Engineer: The target is the antitoxin subunit of a toxin-antitoxin system from Candidatus Acidulodesulfobacterales, and the binder is a nanobody.

Target sequence: MDDGHELDVNRLKLLNYIEECDRHIVKIKHALSKMENFMPLTLADYRSLSEDDKEHIDQLIFRYSKLQDVMGERLFTSILKNLKENFDNKPFRDLIDRLEKLEIIESANDWDELRKSRNILSHEYSSEENELVMNINTVYEKLVPKIFSIYDKIIFYIENNIKLD

Starting nanobody: EVQLVESGGGLVQPGGSLRLSCAASGFAFSLRGMSWVRQAPGKGLEWVSYISLLGSTINYADSVKGRFTISRDNSKNTLYLQMNSLRAEDTASYYCAREGNYASGRAVWGQGTLVTVSS

In silico complex, binder last:
């Protein structure tokens, strides 16, 4: 009885987290399309940007951070719960290593690199404009493509290995 | 191979209705947000509507709000667009599109179905 209800709840939670990730990705892609005309930034270009252009940058950084948070804090454990593996009380390293072993993600180290970069973005709110511009370019050119690649592999795994009604 | 096949287009009078369908195959339809886009003769692509994988988020372009309804049947791998109160300005080729969470930018569109609104 509870196993059947638990599996249904776990599938619904997984689908909800995927849907949340998709909302962030849609907003990221929208921001990228609006930034295409002025990326990559120099400091001079940044200083001359309109308020609308700066708002697109802010949306990119915000939504990237939210996507990373949902993936690391919710999506990863939810995938394993749907495989009947519970990592709620395990160190995050054990979680990410298990995902790598199952080939749900290609590399645990790739995720570690994203986490380190997120910390740089959080620190940047008190930084000089030169550092801000460099971090914006890194998000646009490197971090977004990387997190999309990780997410795509995850979705591919779910499609082929988790039955969803 | 990923395929999207639109149908249901045709010639219709102003004020009339049509229901478009999009049959999806080659991917897990239930894991993708889906969109309708359209292209009027001689014009660029215009986004029309979006529906999330669970249907909990639905958006419409202002030009179609209140007249068009997007829906999906995940058990049949099918996306729908109910178009009511059609106007001449709605004349276009209509495409369903798999909204991407893919980094590669590998958006998939169908071949389209032509809707002509003419008296």
């Amino acid at each position: 009885m509870d196993d059947g209800h638990e599996l249904d709840v776990n599938r619904l939670k997984l689908l909800n987290y995927i849907e949340e990730c998709d909302r962030h990705i849609v907003k990221i892609k929208h921001a990228l399309s609006k930034m295409e005309n002025f990326m990559p930034l120099t400091l001079a270009d940044y200083r001359s940007l309109s308020e609308d252009d700066k708002e697109h940058i802010d949306q990119l950084i915000f939504r990237y951070s939210k996507l990373q948070d949902v993936m690391g804090e919710r999506l990863f454990t939810s995938i394993l719960k749907n495989l009947k593996e519970n990592f709620d009380n395990k160190p995050f390293r054990d979680l990410i290593d298990r995902l790598e072993k199952l080939e749900i993600i290609e590399s645990a180290n790739d995720w570690d690199e994203l986490r380190k970069s997120r910390n740089i973005l959080s620190h940047e709110y008190s930084s000089e404009e030169n550092e801000l511009v460099m971090n914006i370019n890194t998000v646009y050119e490197k971090l977004v493509p990387k997190i999309f690649s990780i997410y795509d592999k995850i979705i591919f795994y779910i499609e082929n290995n988790i039955k969803l009604d | 191979e990923v395929q999207l096949v639109e149908s249901g287009g045709g010639l219709v009078q102003p004020g009339g209705s049509l229901r478009l369908s999009c049959a999806a195959s080659g991917f897990a339809f239930s894991l993708r947000g889906m969109s309708w886009v359209r292209q009027a003769p001689g014009k660029g692509l215009e986004w029309v509507s979006y529906i999330s994988l669970l249907g909990s988020t639905i958006n419409y372009a202002d030009s179609v709000k209140g007249r068009f309804t997007i829906s999906r049947d995940n058990s049949k791998n099918t996306l729908y667009l109910q178009m009511n109160s059609l106007r001449a300005e709605d004349t276009a080729s209509y495409y369903c599109a798999r909204e991407g969470n893919y980094a590669s930018g590998r958006a998939v569109w169908g071949q389209g179905t032509l809707v002509t609104v003419s008296s």

Where do they meet?

Analyst: At a mostly helical site, drawn from target residues Leu15 to Lys29 and Phe148 to Leu164, where acidic side chains lie beside hydrophobic ones. Numbering is sequential along each chain, following no antibody scheme. All structures and outcomes here are computed, not measured.

Engineer: What consequence does Ala28Thr+Ser30Ile, in the nanobody's CDR1 loop, have for binding?

Analyst: Predicted binding becomes much stronger, and this mutant becomes the parent for further substitutions. Thr28 keeps alanine's contact with target Glu159 and adds a backbone hydrogen bond to it. Ile30 reaches target Leu15 and Leu164, where serine had no lasting partner, plausibly burying hydrophobic surface. Binder Leu53 also gains a backbone hydrogen bond to target Glu19. Neither substitution can be credited alone.

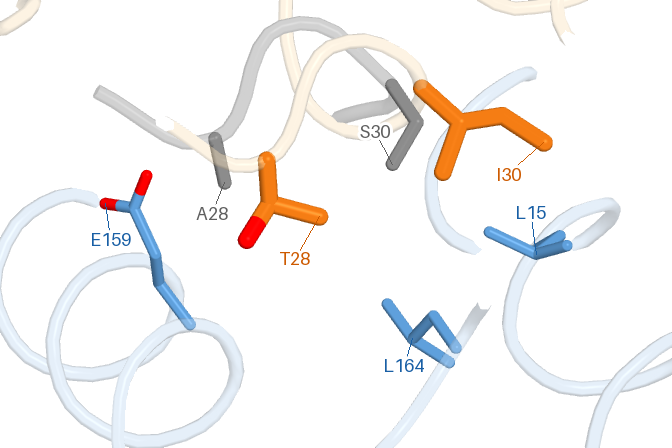
Ala28Thr+Ser30Ile, with old side chains gray, new ones orange, and target Leu15, Glu159 and Leu164 blue. These views use one predicted model apiece and draw its polar contacts as dashes; the discussion ignores those that don't recur across predictions.

Engineer: Would Phe27Tyr, in CDR1, be considered affinity-maturing?

Analyst: No, predicted affinity stays about flat, so the parent is kept. Either ring only grazes target Glu159, and the added hydroxyl finds no evident partner.

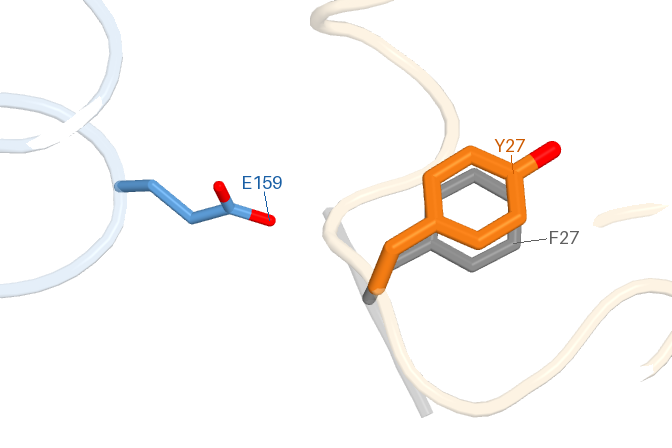
Phe27Tyr beside target Glu159.

Engineer: How does Thr28His, in CDR1, alter the interaction?

Analyst: The modelled interaction is diminished. Histidine still rests against target Glu159 but loses threonine's backbone hydrogen bond, perhaps because the larger ring shifts the loop. The parent's backbone hydrogen bond from binder Gly55 to target Glu19 also disappears.

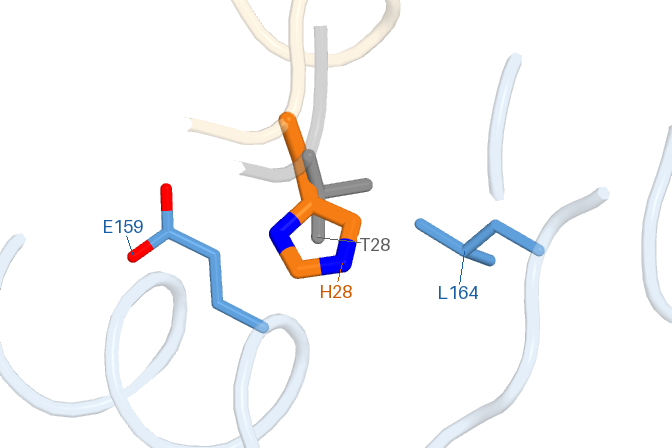
Thr28His with target Glu159 and Leu164.

Engineer: Thr28Asn, at the same position, would impair recognition. True?

Analyst: True, recognition is predicted to suffer. Asparagine loses the backbone hydrogen bond and only brushes target Glu159. Both polar replacements fall short, suggesting that threonine's compact, branched shape matters.

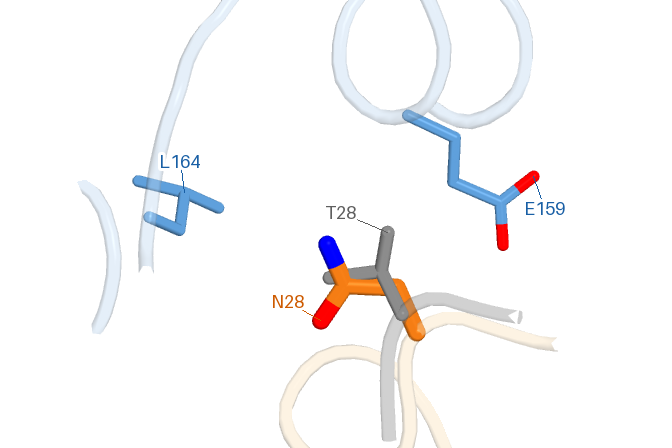
Thr28Asn with target Glu159 and Leu164.

Engineer: What does Phe27Pro, in CDR1, do to binding?

Analyst: Predicted binding becomes much weaker. Phenylalanine hardly meets target Glu159, yet with proline the nanobody cannot be placed reliably. Since tyrosine is tolerated, an aromatic ring may support the loop's shape, whereas proline removes that support and constrains the backbone.

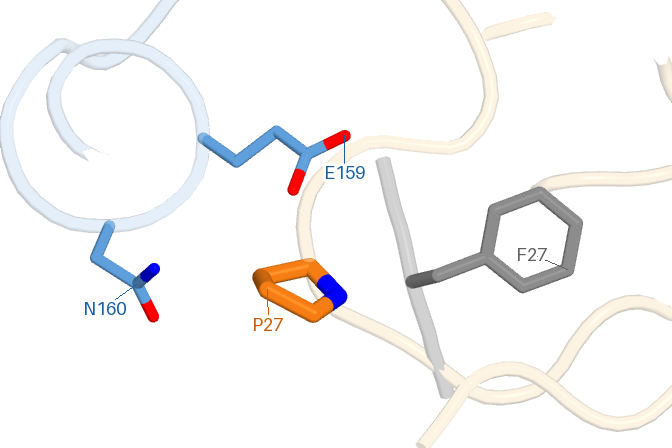
Phe27Pro with target Glu159 and Asn160.

Engineer: Would Ser104Thr, in CDR3, mature affinity?

Analyst: Yes, predicted affinity rises, and this mutant is the new parent. Serine skims target Asp152 and threonine has no persistent contact, so the contacts do not explain the gain.

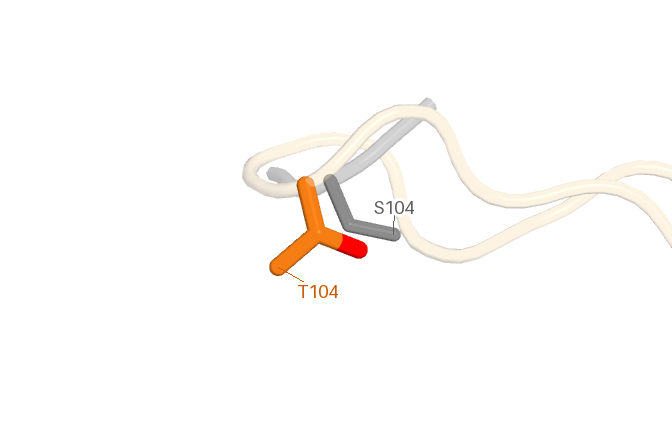
Ser104Thr, with no target residue close enough to draw.

Engineer: State how Arg106Phe, in CDR3, alters the interaction.

Analyst: The computed interaction is enhanced, and the substitution joins the parent. Neither residue engages the target consistently, so any benefit of trading a positive charge for an aromatic ring is presumably indirect.

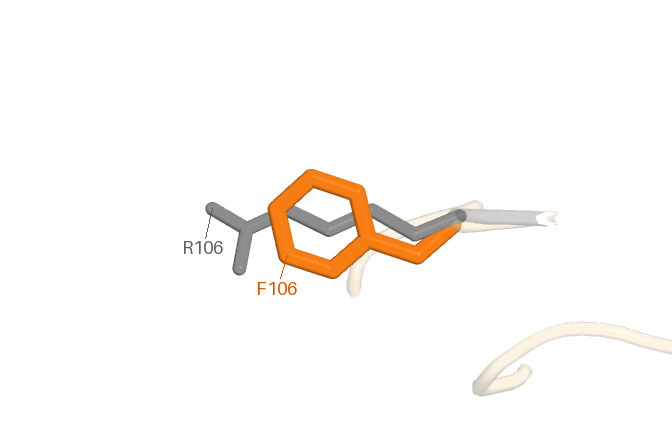
Arg106Phe, with no target residue near enough to show.

Engineer: Tyr102Phe, in CDR3, would impair recognition. True?

Analyst: True, predicted recognition is impaired. In the current parent, Tyr102 hydrogen-bonds to target Asp22, lies among Ile25, Lys29, Phe148, Tyr151 and Asp152, and makes a backbone hydrogen bond with Asp152. Phenylalanine retains only the packing against Asp152. The hydroxyl is the sole chemical difference, so it probably anchors the ring between the target's helices.

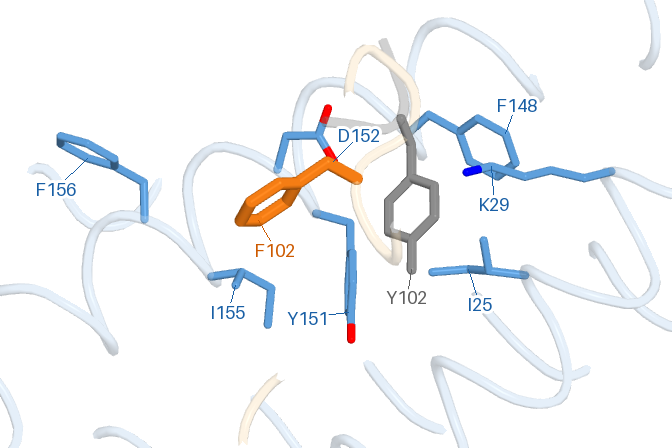
Tyr102Phe among target residues including Ile25, Lys29, Phe148, Tyr151 and Asp152.

Engineer: What consequence does Ile30Leu+Leu31Met, in CDR1, have?

Analyst: Binding is predicted to become much weaker. Position 30 still touches target Leu15, while Met31 keeps leucine's contacts with target Ile158, Glu159 and Leu164 and adds Ile155. However, binder Thr28 loses its backbone hydrogen bond to Glu159. The reshaped side chains may displace the loop, though their effects cannot be separated.

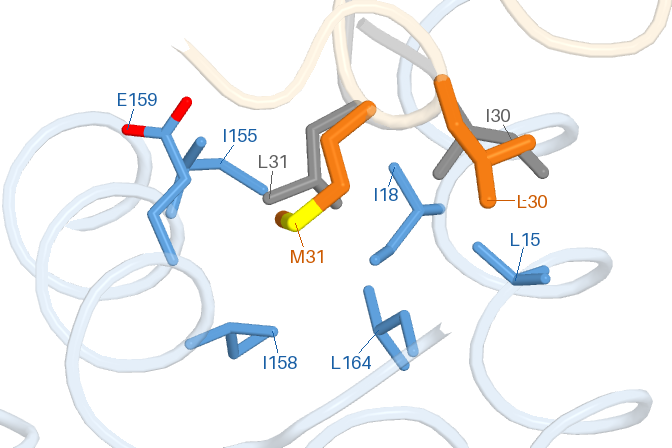
Ile30Leu+Leu31Met with target residues including Leu15, Ile155, Ile158, Glu159 and Leu164.

Engineer: Would Leu53Phe, in CDR2, count as affinity-maturing?

Analyst: No, it sharply erodes predicted affinity. Leucine fits against target Ile18, Glu19 and Asp22, with a backbone hydrogen bond to Glu19. The mutant has no dependable docked arrangement, suggesting that a rigid ring is too bulky here.

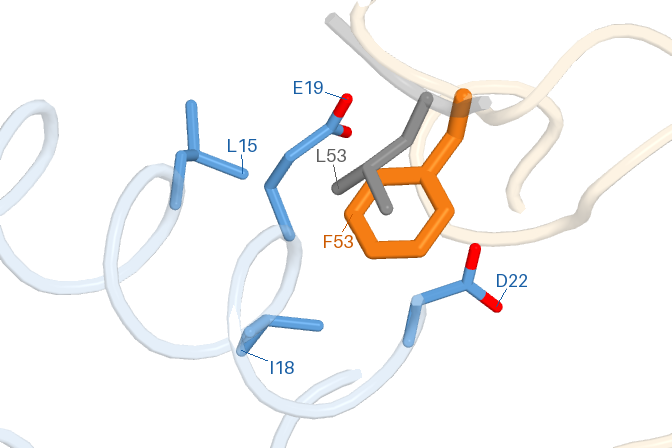
Leu53Phe with target Leu15, Ile18, Glu19 and Asp22.

Engineer: How does Ile30Phe, in CDR1, change the interaction?

Analyst: The modelled interaction is greatly diminished. Isoleucine now touches only target Leu15, and phenylalanine extends to Leu164 and Asp165 as well. But binder Thr28 loses its backbone hydrogen bond to target Glu159, and binder Leu31 leaves target Ile158. The ring seems to gain contacts at its neighbours' expense.

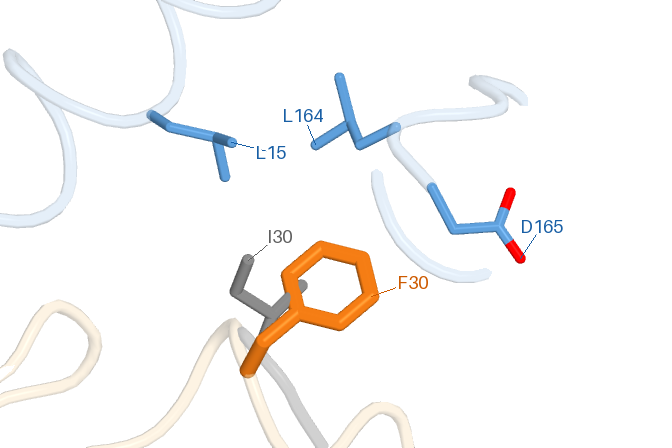
Ile30Phe with target Leu15, Leu164 and Asp165.

Engineer: Leu53Tyr, in CDR2, would impair recognition. True?

Analyst: True, predicted recognition is severely impaired. Leucine's fit against target Ile18, Glu19 and Asp22 gives way to an uncertain placement of the nanobody. As with phenylalanine, crowding is a plausible cause, and the hydroxyl offers no rescue.

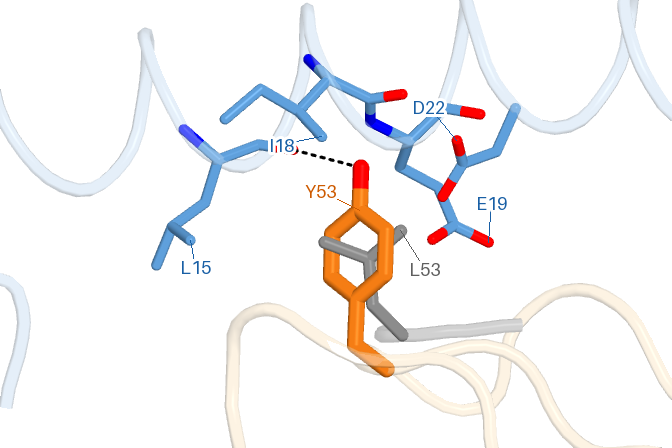
Leu53Tyr with target Leu15, Ile18, Glu19 and Asp22.

Engineer: What happens to binding with Tyr50Val, in CDR2?

Analyst: Predicted binding becomes weaker. Tyrosine hydrogen-bonds to target Asp22 and leans on Val26. Valine, shorter and without a hydroxyl, does neither, and binder Gly55 loses its backbone hydrogen bond to target Glu19.

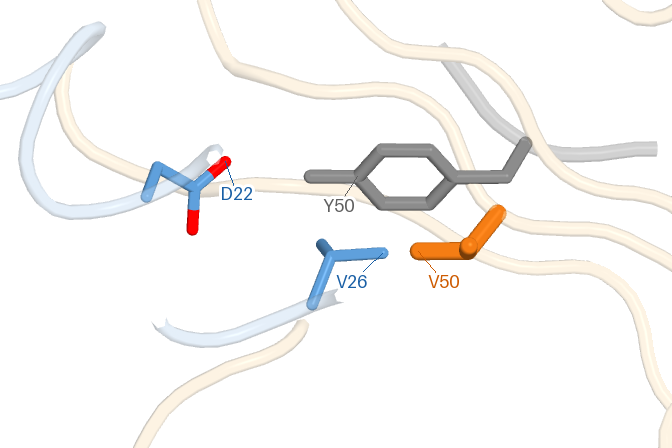
Tyr50Val with target Asp22 and Val26.

Engineer: Would Tyr50Asp+Ser56Thr, both in CDR2, mature affinity?

Analyst: No, computed affinity erodes. Asp50 gives up tyrosine's contacts with target Asp22 and Val26, probably lacking reach as valine does, and its charge may suit this acidic patch poorly. Thr56 preserves serine's bonds to target Glu19 but drops the hydrogen bond to Arg23. Binder Gly55 again loses its bond to Glu19. Each substitution's share is unresolved.

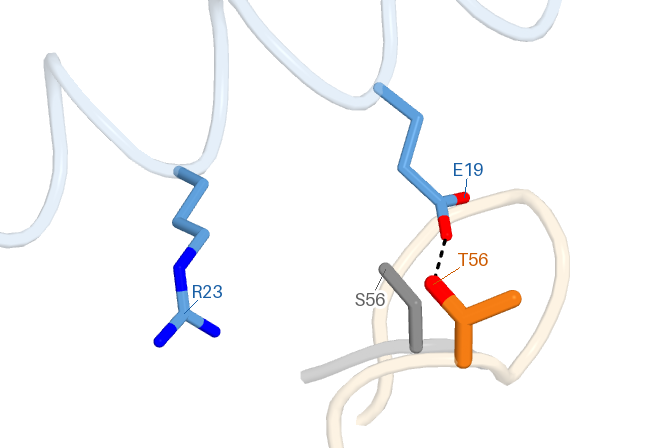
Ser56Thr with target Glu19 and Arg23.

Engineer: State how Leu53Arg, in CDR2, alters the interaction.

Analyst: The predicted interaction is greatly diminished. Arginine stays against target Ile18 and Asp22, adding a salt bridge to Asp22 and a hydrogen bond to Tyr151, but loses leucine's hold on Glu19. Binder Tyr50 parts from target Asp22 and Val26, and binder Gly55 loses its Glu19 bond. The new charge pair apparently cannot repay that disruption.

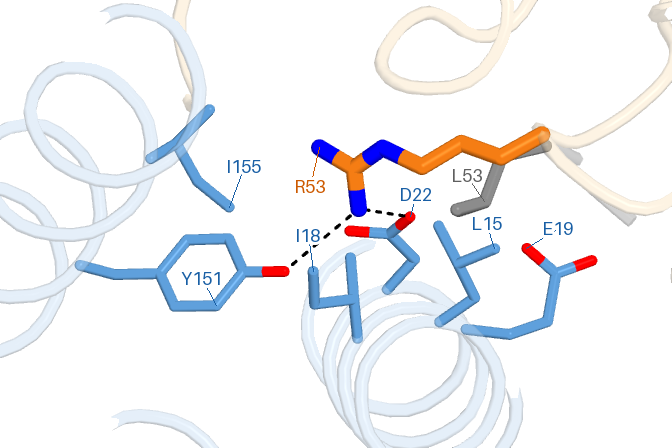
Leu53Arg with target residues including Ile18, Glu19, Asp22 and Tyr151.

Engineer: Which design comes out best overall?

Analyst: The one carrying Ala28Thr+Ser30Ile+Ser104Thr+Arg106Phe. It is predicted to bind far better than the start, with moderate confidence in its interface.

Final sequence: EVQLVESGGGLVQPGGSLRLSCAASGFTFILRGMSWVRQAPGKGLEWVSYISLLGSTINYADSVKGRFTISRDNSKNTLYLQMNSLRAEDTASYYCAREGNYATGFAVWGQGTLVTVSS

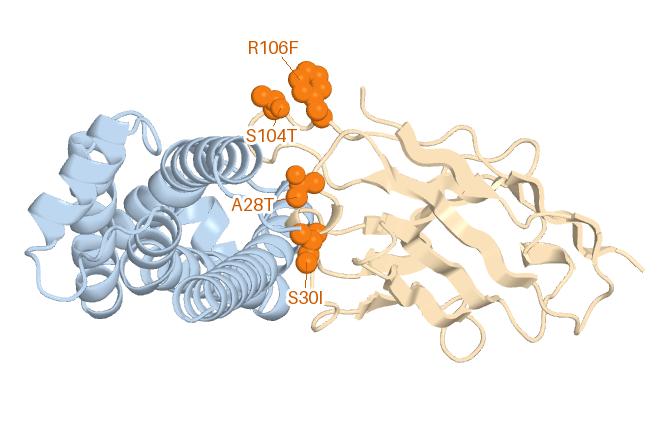
The whole final complex, with the target pale blue, the binder pale orange and side chains that differ from the start as orange spheres.

Engineer: What does this target want from a binder?

Analyst: The predictions favor hydrogen bonds to its acidic residues, surrounded by closely fitted hydrophobic side chains. In CDR1, that means Thr28 and the Arg32 salt bridge at target Glu159, Ile30 and Leu31 against target Leu15, Ile158 and Leu164, and an aromatic residue at 27.

In CDR2, they favor Tyr50 reaching target Asp22 and Val26, and leucine at 53, within the Ser52 to Ser56 stretch that grips target Glu19. In CDR3, they favor Tyr102 with its hydroxyl, bonded to target Asp22 and joining binder Ala103 in backbone bonds to target Asp152. Binder Thr104 and Phe106 are preferred without lasting contacts.

They disfavor proline at 27, histidine or asparagine at 28, aromatic bulk at 30 or 53, arginine at 53, short side chains at 50, and Ile30Leu+Leu31Met. Extra contacts are not expected to help when they cost the existing bonds to target Glu19, Asp22 or Glu159.